The target is a DUF4936 domain-containing protein from Betaproteobacteria.

Target sequence: MPCSYYIYYRVDLATAAASEARIRELLTAVLKTTGVRGRLMKKRNEPNLWMEVYENVANEAKFEWELAEAVEHLKVQELLLPGTPRHIECFQPQ

Starting nanobody, numbered sequentially along the chain: QVQLVESGGGLVQAEGSLRLSCLVSGDISELWLMGWYRQAPGKQREFVARIARLGTTKYADSVRGRFTISKDNSKKTLYLQMGSLQPEDTAVYYCRLSLYGTYWGQGTQVTVSS

Backbone model:
Amino acid sequence: MPCSYYIYYRVDLATAAASEARIRELLTAVLKTTGVRGRLMKKRNEPNLWMEVYENVANEAKFEWELAEAVEHLKVQELLLPGTPRHIECFQPQ
Amino acid sequence: QVQLVESGGGLVQAEGSLRLSCLVSGDISELWLMGWYRQAPGKQREFVARIARLGTTKYADSVRGRFTISKDNSKKTLYLQMGSLQPEDTAVYYCRLSLYGTYWGQGTQVTVSS
């Protein structure tokens, strides 16, 4: 059963433009290695809360591995508001 | 509010074995992507082994065939079984959790005497 991934975190607004550029690089890298096209969304009225959405992922093991490699390579964790996590949830359709 | 605590380090003779454990505590439902890293005095921290949520593993070339990473999701515990230990394996070993944030343990010392 394909799984959809919802990944959300808070970023430092002082560097938001550079952070968005790096997240777009992340989306591109993940697309290249997995064929999964992600989307970046930002919460209305809460501009430091961002969500990456990757829907209908068939090969979860490859996706999670490649996402982790790209997150590490692009130093995505350095973009987060200090002390806050990068949440990840995986949902299946019924 | 996730914490990682390593244990099982110690002094061992060359060719010996040790089993390291890493207990994950806190508000987390999945052991997303976990790994072991190590740091010898005066050197950079280096990758040792990694295990994905669904069980896929990767090893550094220097430990392949000698070390085995595993986990127990019900106990929220990561393991590293180390065999055929050599003096160059001497280091502080660190547990890491990725994908859901990035968390490190405090480290456990492994010393392999010749």
């Amino acid at each position: 059963m394909p799984c959809s991934y919802y990944i959300y975190y808070r970023v430092d607004l002082a560097t938001a433009a550079a952070s968005e550029a790096r997240i777009r690089e992340l989306l591109t890298a993940v697309l290249k290695t997995t064929g999964v096209r992600g989307r970046l969304m930002k919460k209305r009225n809460e501009p430091n809360l961002w969500m990456e959405v990757y829907e209908n992922v068939a090969n979860e093991a490859k996706f999670e591995w490649e996402l982790a490699e790209a997150v590490e390579h692009l130093k995505v964790q350095e973009l987060l508001l200090p002390g806050t996590p990068r949440h990840i949830e995986c949902f299946q359709p019924q | 509010q996730v914490q990682l605590v390593e244990s099982g380090g110690g002094l061992v003779q060359a060719e010996g074995s040790l089993r390291l454990s890493c207990l994950v505590s806190g508000d987390i439902s999945e052991l997303w992507l976990m790994g072991w890293y190590r740091q010898a005095p005066g050197k950079q921290r280096e990758f040792v082994a990694r295990i994905a949520r669904l069980g896929t593993t990767k090893y550094a070339d220097s430990v392949r065939g000698r070390f085995t990473i595993s986990k127990d999701n019900s106990k929220k515990t990561l393991y590293l079984q180390m065999g055929s230990l050599q003096p160059e394996d001497t280091a502080v070993y660190y547990c890491r959790l990725s994908l859901y944030g990035t968390y490190w343990g405090q480290g456990t010392q492994v010393t392999v005497s010749s």

All structures and outcomes below were computed, and none was confirmed by experiment.

The first step made the replacements T57I/T102S in the binder. T57, in CDR2, grazed target W65, while T102, in CDR3, hydrogen-bonded to target Q77. The variant's predicted binding was on par with that of the parent sequence, the best design so far, which was kept. I57 made no steady contact, and S102 touched Q77 without the hydrogen bond, suggesting that this bond mattered little.

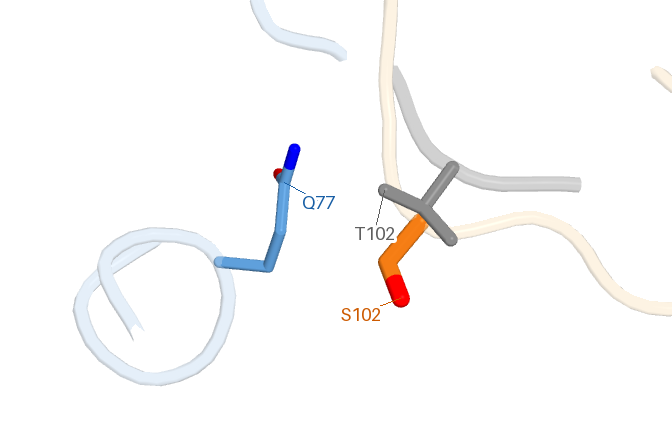
T102S beside target Q77, with the old side chain gray, the new one orange and the target blue. Each close-up shows one of several predicted models, with close polar atoms joined by dashes; the discussion ignores those that don't recur across predictions.

The next step, L99F/G101S, altered CDR3, where L99 lay against target L67 and A68, and G101 shared a backbone hydrogen bond with target R86. In the model, the pair appeared to weaken binding, and it was dropped. F99 met target I88 instead, S101 only brushed target Q77, and binder T102 lost its packing there. The loop may have shifted off its supports.

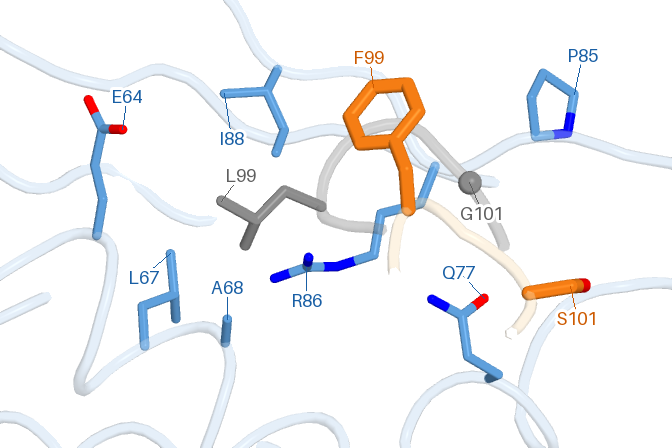
L99F/G101S near target L67, A68, Q77, R86 and I88.

In R50A/A52P/Y100L, the first two positions, in CDR2, had rested on target W65, with R50 also salt-bridging target E69; Y100, in CDR3, had touched target H87 and I88. The variant was predicted to bind much as before and was not adopted. A50 and L100 kept their packing, while P52 had no steady partner. New hydrogen bonds, from binder R53 to target Y5 and binder L99 to target R86, may have offset the lost bridge.

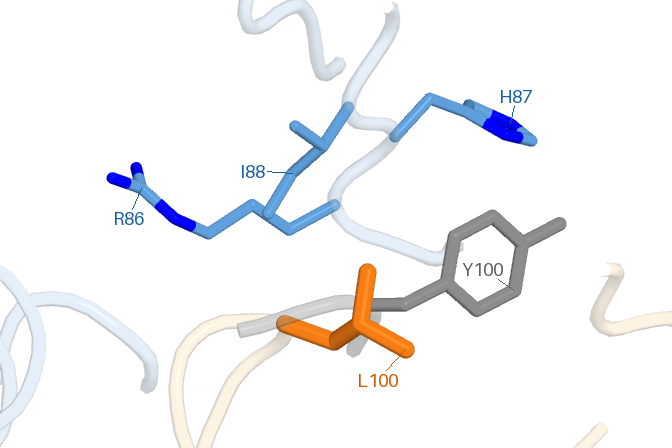
Y100L beside target R86, H87 and I88.

R53K/L54Y changed two CDR2 neighbours: R53 formed salt bridges with target E60 and E64, and L54 leaned on target E60 and A61. The predicted outcome was a large loss of affinity, so the parent sequence stood. No reliable bound structure emerged. Lysine may bridge two carboxylates less readily than arginine, or tyrosine may have been too bulky.

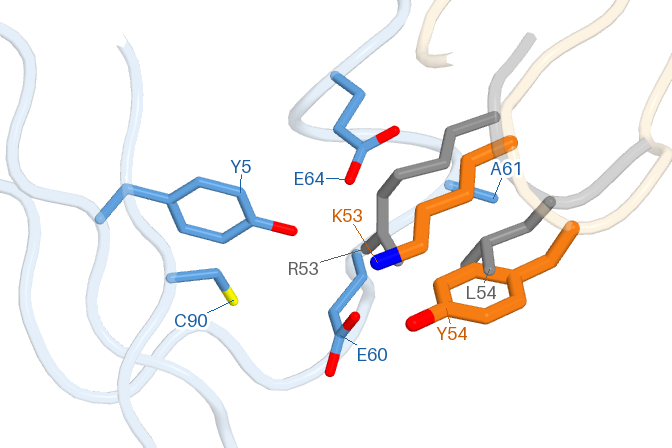
R53K/L54Y near target E60, A61 and E64.

T56S/Y100F removed a methyl group from CDR2's T56, which touched target W65, and the hydroxyl from Y100, beside target H87 and I88. The variant roughly matched the parent sequence in predicted binding and was set aside. S56 merely skimmed target A61, and F100 stayed against H87. Neither missing group seemed essential in this setting.

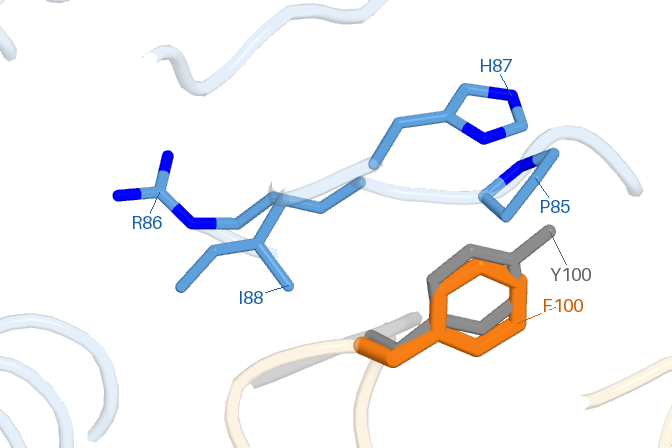
Y100F beside target P85, R86, H87 and I88.

A52L/G101S enlarged two small residues, A52 against target W65 and G101, whose backbone bonded to target R86. Computed binding was weaker than that of the parent sequence, which remained in place. L52 still reached W65, but S101 lay against target P85 without the backbone bond. That loss was a plausible cause, although crowding by leucine could not be excluded.

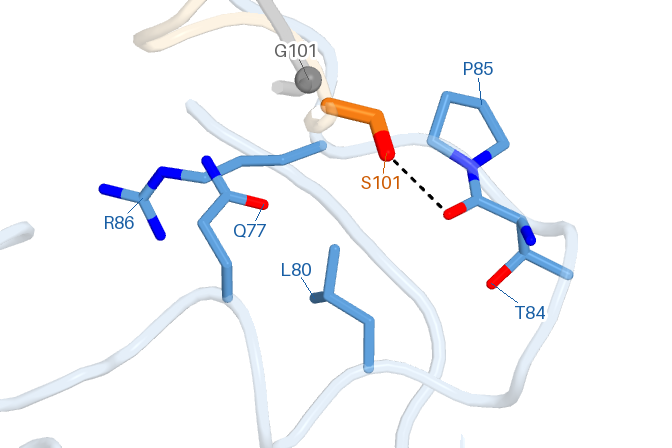
G101S near target T84, P85 and R86.

L99S/T102I replaced the leucine facing target L67 and A68 and the threonine bonded to target Q77. In the model, this appeared to leave the binder far worse at binding, and it was discarded. The variant could not be placed with confidence. Serine was probably too small and polar to cover the hydrophobic patch, though I102 may have contributed.

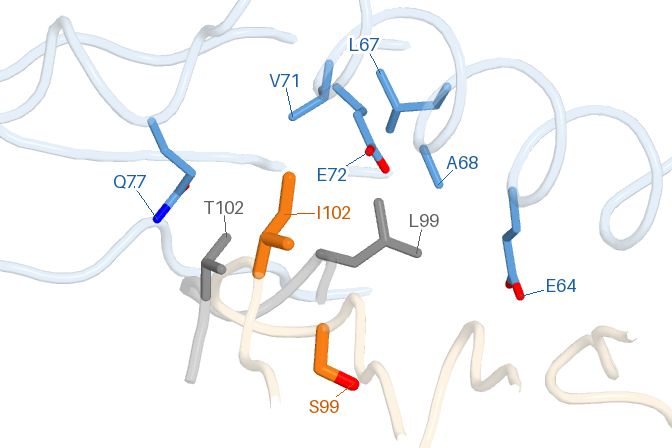
L99S/T102I near target L67, A68 and Q77.

R53K/L99S/Y100D altered the arginine bridging target E60 and E64, the leucine on target L67 and A68, and the tyrosine on target H87 and I88. The binder was expected to bind far less avidly, and the parent sequence was retained. There was no dependable structure to inspect. Stripping away nonpolar surface while adding negative charge near an acidic site was likely unfavourable.

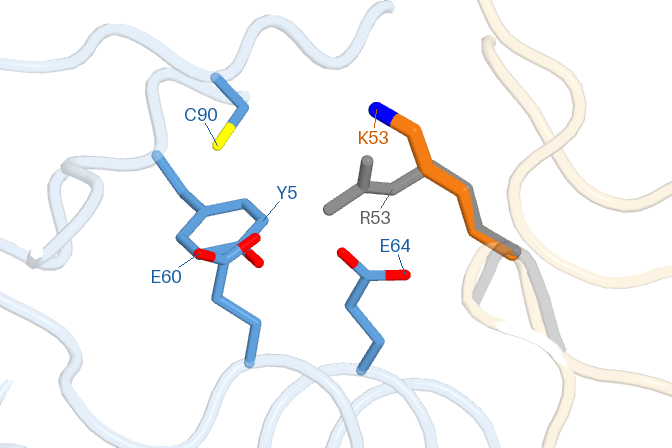
R53K laid onto the parent's pose, near target E60 and E64.

R53Q/L54I/G101S involved R53's bridges to target E60 and E64, L54's contact with target E60 and A61, and G101's backbone bond to target R86. The prediction was a loss of affinity, and none was kept. Q53 made a backbone hydrogen bond to E64, I54 touched only E60, and S101 made glancing contacts. Fresh packing elsewhere, including binder W32 on target Y5, apparently failed to repay the lost polar interactions.

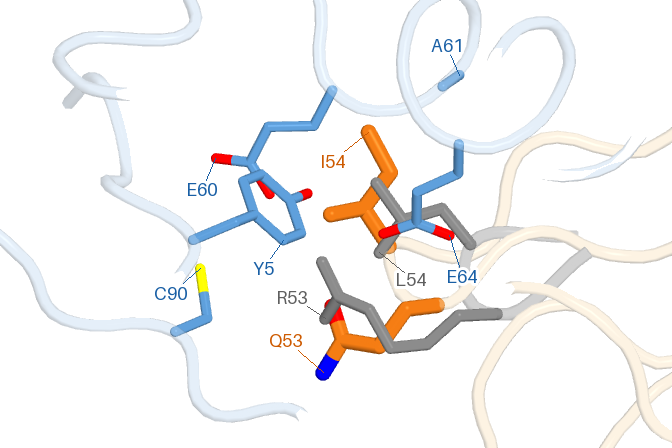
R53Q/L54I near target Y5, E60, A61 and E64.

R53L/L99F put leucine in place of the arginine paired with target E60 and E64, and a ring in place of the leucine on target L67 and A68. The variant underperformed the parent sequence in predicted binding and went no further. Its placement was uncertain, but leaving two glutamates without their positive partner offered a likely explanation.

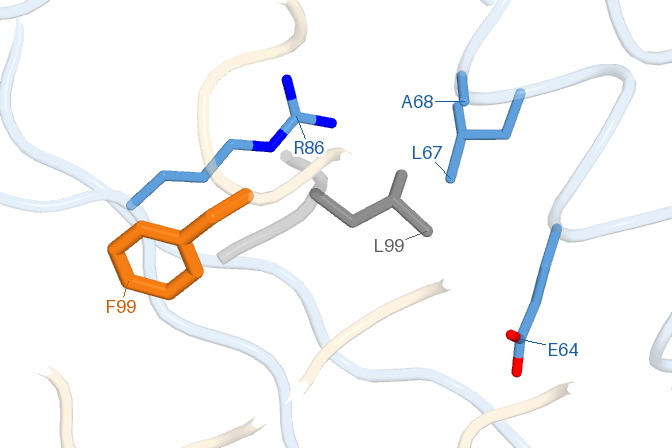
L99F near target E64, L67, A68 and R86.

L33M/R50K/T56A came next. L33, in CDR1, touched target A68, while R50 and T56 lay against target W65 and R50 also bridged to target E69. Predicted binding was stronger than before, and this variant became the parent sequence. M33 reached both W65 and A68, K50 and A56 preserved their predecessors' contacts, and binder L99 gained target I88. Flexible methionine may have fitted better around the tryptophan, although no replacement was tested alone.

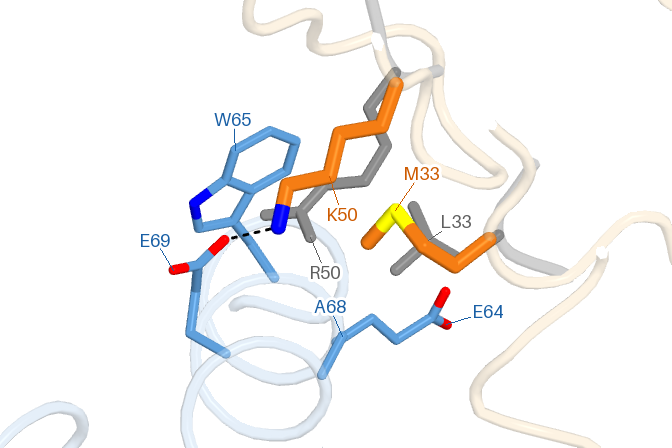
R50K and L33M near target W65, A68 and E69.

A56W/L99Y introduced aromatic rings where A56 met target W65 and L99 met target L67, A68 and I88. In the model, the pair appeared to improve binding, and both were carried forward. W56 spread over target A61, K62 and W65, while Y99 added target V71 and R86, hydrogen-bonding to the latter. The broader coverage probably outweighed several losses, among them the bridge from binder R53 to target E60.

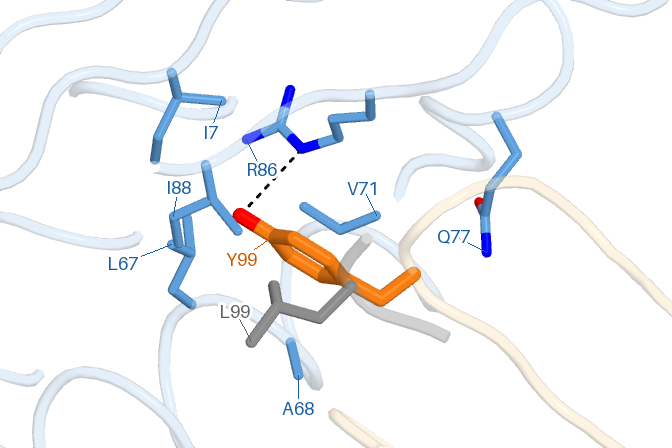
L99Y among target L67, A68, V71, R86 and I88.

W32A/K58L/Y100F changed CDR1's W32, which lay on target E64 and I88, CDR2's K58, on target W65, and Y100, by now touching target P85 and backbone-bonded to target R86. The computed result was a steep loss of affinity, and the variant was rejected. No trustworthy pose was found. Removing the large indole was a likely cause, since Y100F had been tolerated in an earlier setting, but K58L could also have mattered.

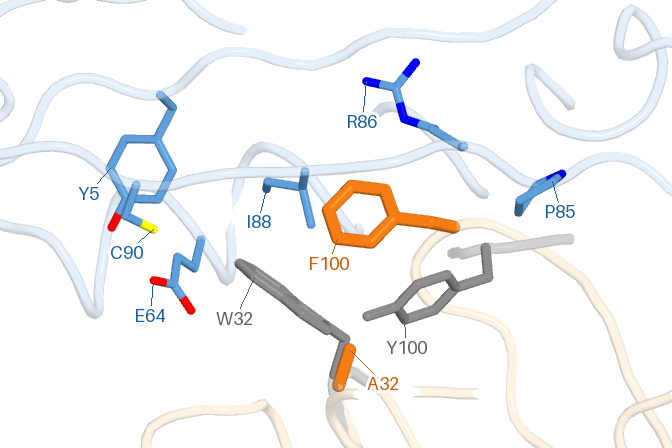
Y100F and W32A laid onto the parent's pose, near target E64, P85, R86 and I88.

Y99F/G101S removed the hydroxyl of Y99, a residue hydrogen-bonded to target R86, and added a side chain at G101, which now only grazed target Q77. The variant was predicted to outbind the parent sequence and took its place. F99 covered target L67, A68 and I88, and S101 lightly touched target L80, T84 and R86.

The larger change fell between them. Binder Y100 gave up its backbone bond to R86 and settled against target I7 and Y9, hydrogen-bonding to target E52; binder R53 also regained target E60. This reseating of Y100 probably explained the gain. The same F99 and S101 had lowered predicted binding in the starting design, so their value seemed to depend on the replacements since made at 33, 50 and 56.

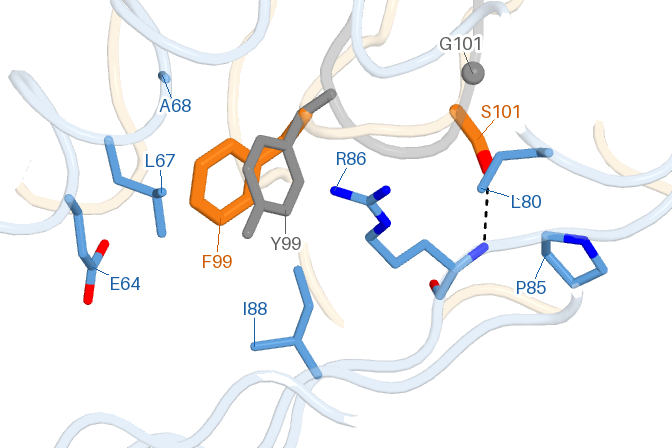
Y99F/G101S near target L67, A68, L80, R86 and I88.

W32Y/S101G shrank the ring lying on target E64 and I88 and removed the serine skimming target L80, T84 and R86. Modelled binding was weaker than that of the parent sequence, which was kept. Y32 held the same partners and G101 made only faint contacts, but binder Y100 lost target I7, Y9 and E52. Serine may therefore have served mainly to shape the loop.

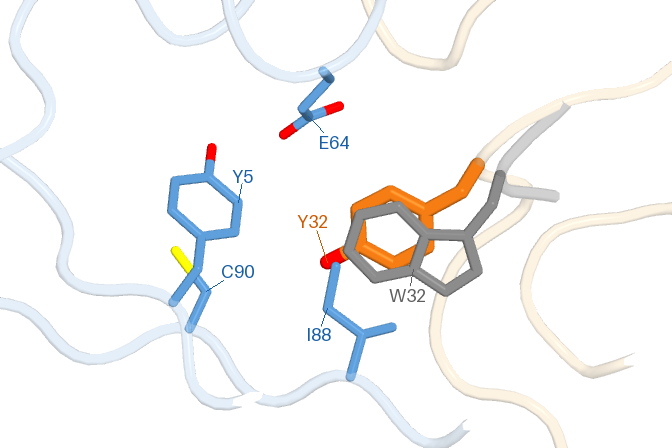
W32Y near target Y5, E64, I88 and C90.

R53E/F99L/S101Q reversed the charge facing target E60 and E64, reduced the side chain on target L67, A68 and I88, and lengthened the one near target L80. The model indicated far poorer binding, and the variant was abandoned. It yielded no reliable complex. Repulsion between E53 and the target glutamates was plausible, though the CDR3 replacements could also have been costly.

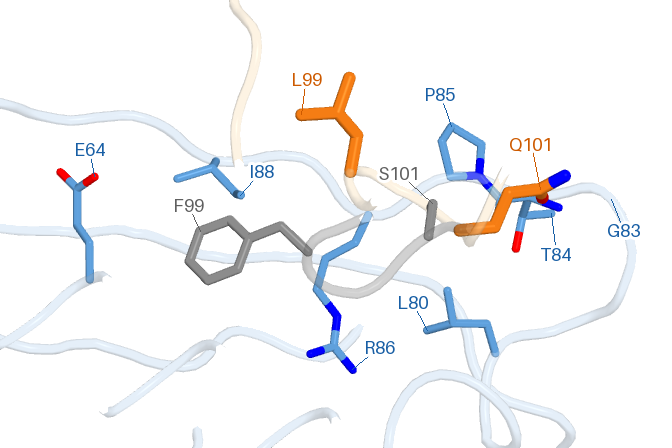
F99L/S101Q laid onto the parent's pose, near target L80, T84, R86 and I88.

F99W/T102R enlarged F99, on target L67, A68 and I88, and T102, by then only brushing target Q77. The binder was expected to bind less avidly, and neither replacement was retained. W99 added target E64, while R102 lay along Q77 and hydrogen-bonded to the backbone of target L80. However, binder Y100 lost target I7, Y9 and E52, contacts that were apparently worth more than the new ones.

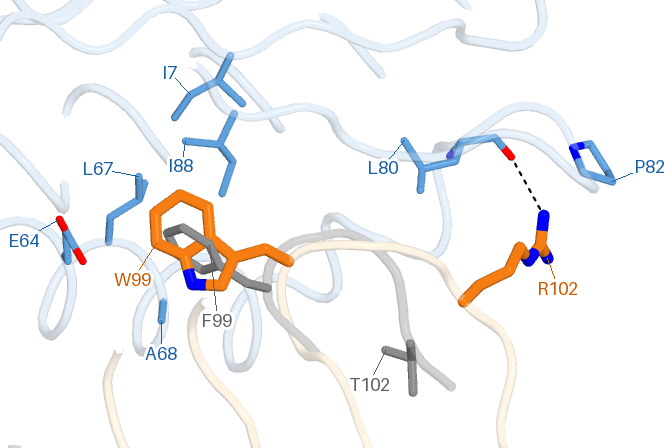
F99W/T102R near target E64, L67, A68, L80 and I88.

R53I/Y100N/S101K replaced the arginine bridging target E60 and E64, the tyrosine nestled among target I7, Y9, E52, L67, V71, V76 and R86, and the adjacent serine near target L80. The predicted outcome was a large loss of affinity, leaving the parent sequence unchanged. The binder shifted: I53 contacted E64, N100 and K101 both lay against target Q77, and binder K50 lost its bridge to target E69. Removing a charged anchor and an aromatic one together probably unseated it.

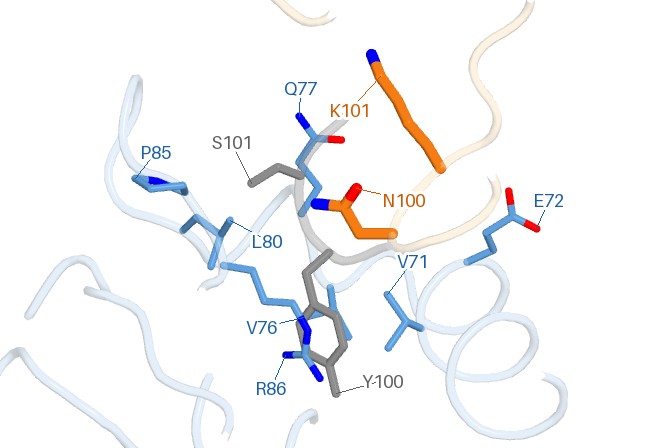
Y100N/S101K near target V71, V76, Q77 and R86.

F99L/S101A trimmed the residue on target L67, A68 and I88 and took the hydroxyl from the serine near target L80, T84 and R86. The variant fell far short of the parent sequence in predicted binding and was dropped. L99 kept the same partners and A101 grazed target Q77, but binder Y100 left target I7, Y9 and E52 and resumed its backbone bond to R86. Even conservative changes on either side seemed enough to dislodge the tyrosine.

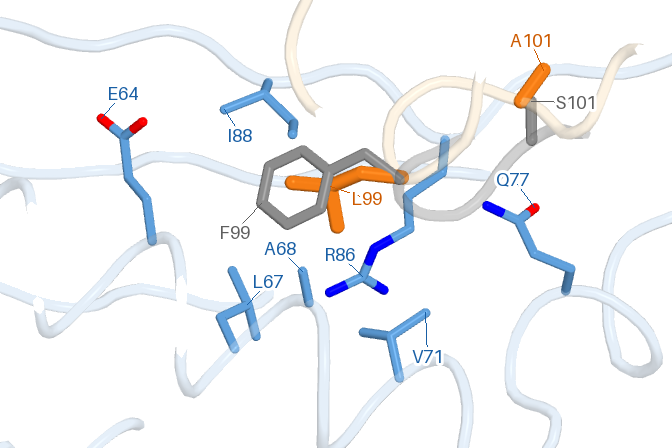
F99L/S101A near target L67, A68, Q77, R86 and I88.

The best design carried L33M/R50K/T56W/L99F/G101S and was predicted, with a confidently modelled interface, to bind far better than the starting nanobody.

Final sequence: QVQLVESGGGLVQAEGSLRLSCLVSGDISELWMMGWYRQAPGKQREFVAKIARLGWTKYADSVRGRFTISKDNSKKTLYLQMGSLQPEDTAVYYCRLSFYSTYWGQGTQVTVSS

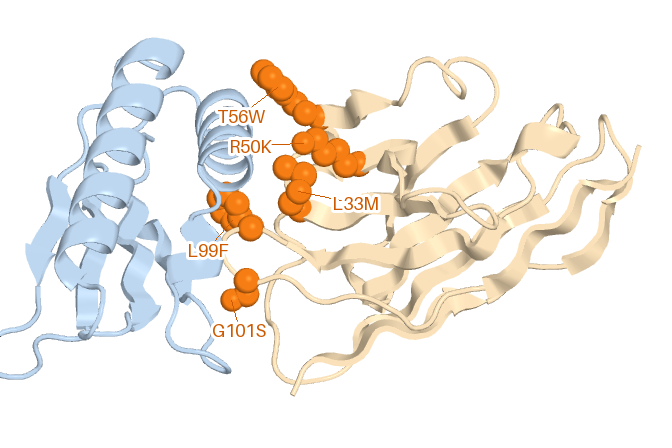
The whole final complex, with the target pale blue, the binder pale orange and side chains that differ from the start as orange spheres.

Overall, the predictions favoured a binder that met the target's acidic helix with positive charges: R53 against target E60 and E64, K50 against target E69, and the unvaried R96 against target E72. They also favoured broad packing along that helix, with binder M33, A52, W56 and K58 around target W65, L54 on target E60 and A61, and a large aromatic, W32, on target E64 and I88. In CDR3, the preferred arrangement placed F99 on target L67, A68 and I88 and serine at 101, with Y100 between them reaching target I7 and Y9 and hydrogen-bonding to target E52.

The predictions disfavoured every variant that replaced binder R53, even with lysine, shrank W32, put serine at 99, or put aspartate or asparagine at 100. Once Y100 was seated, they also disfavoured changes to its neighbours, even those that added contacts. Because replacements always came in groups, these preferences applied most firmly to combinations of residues.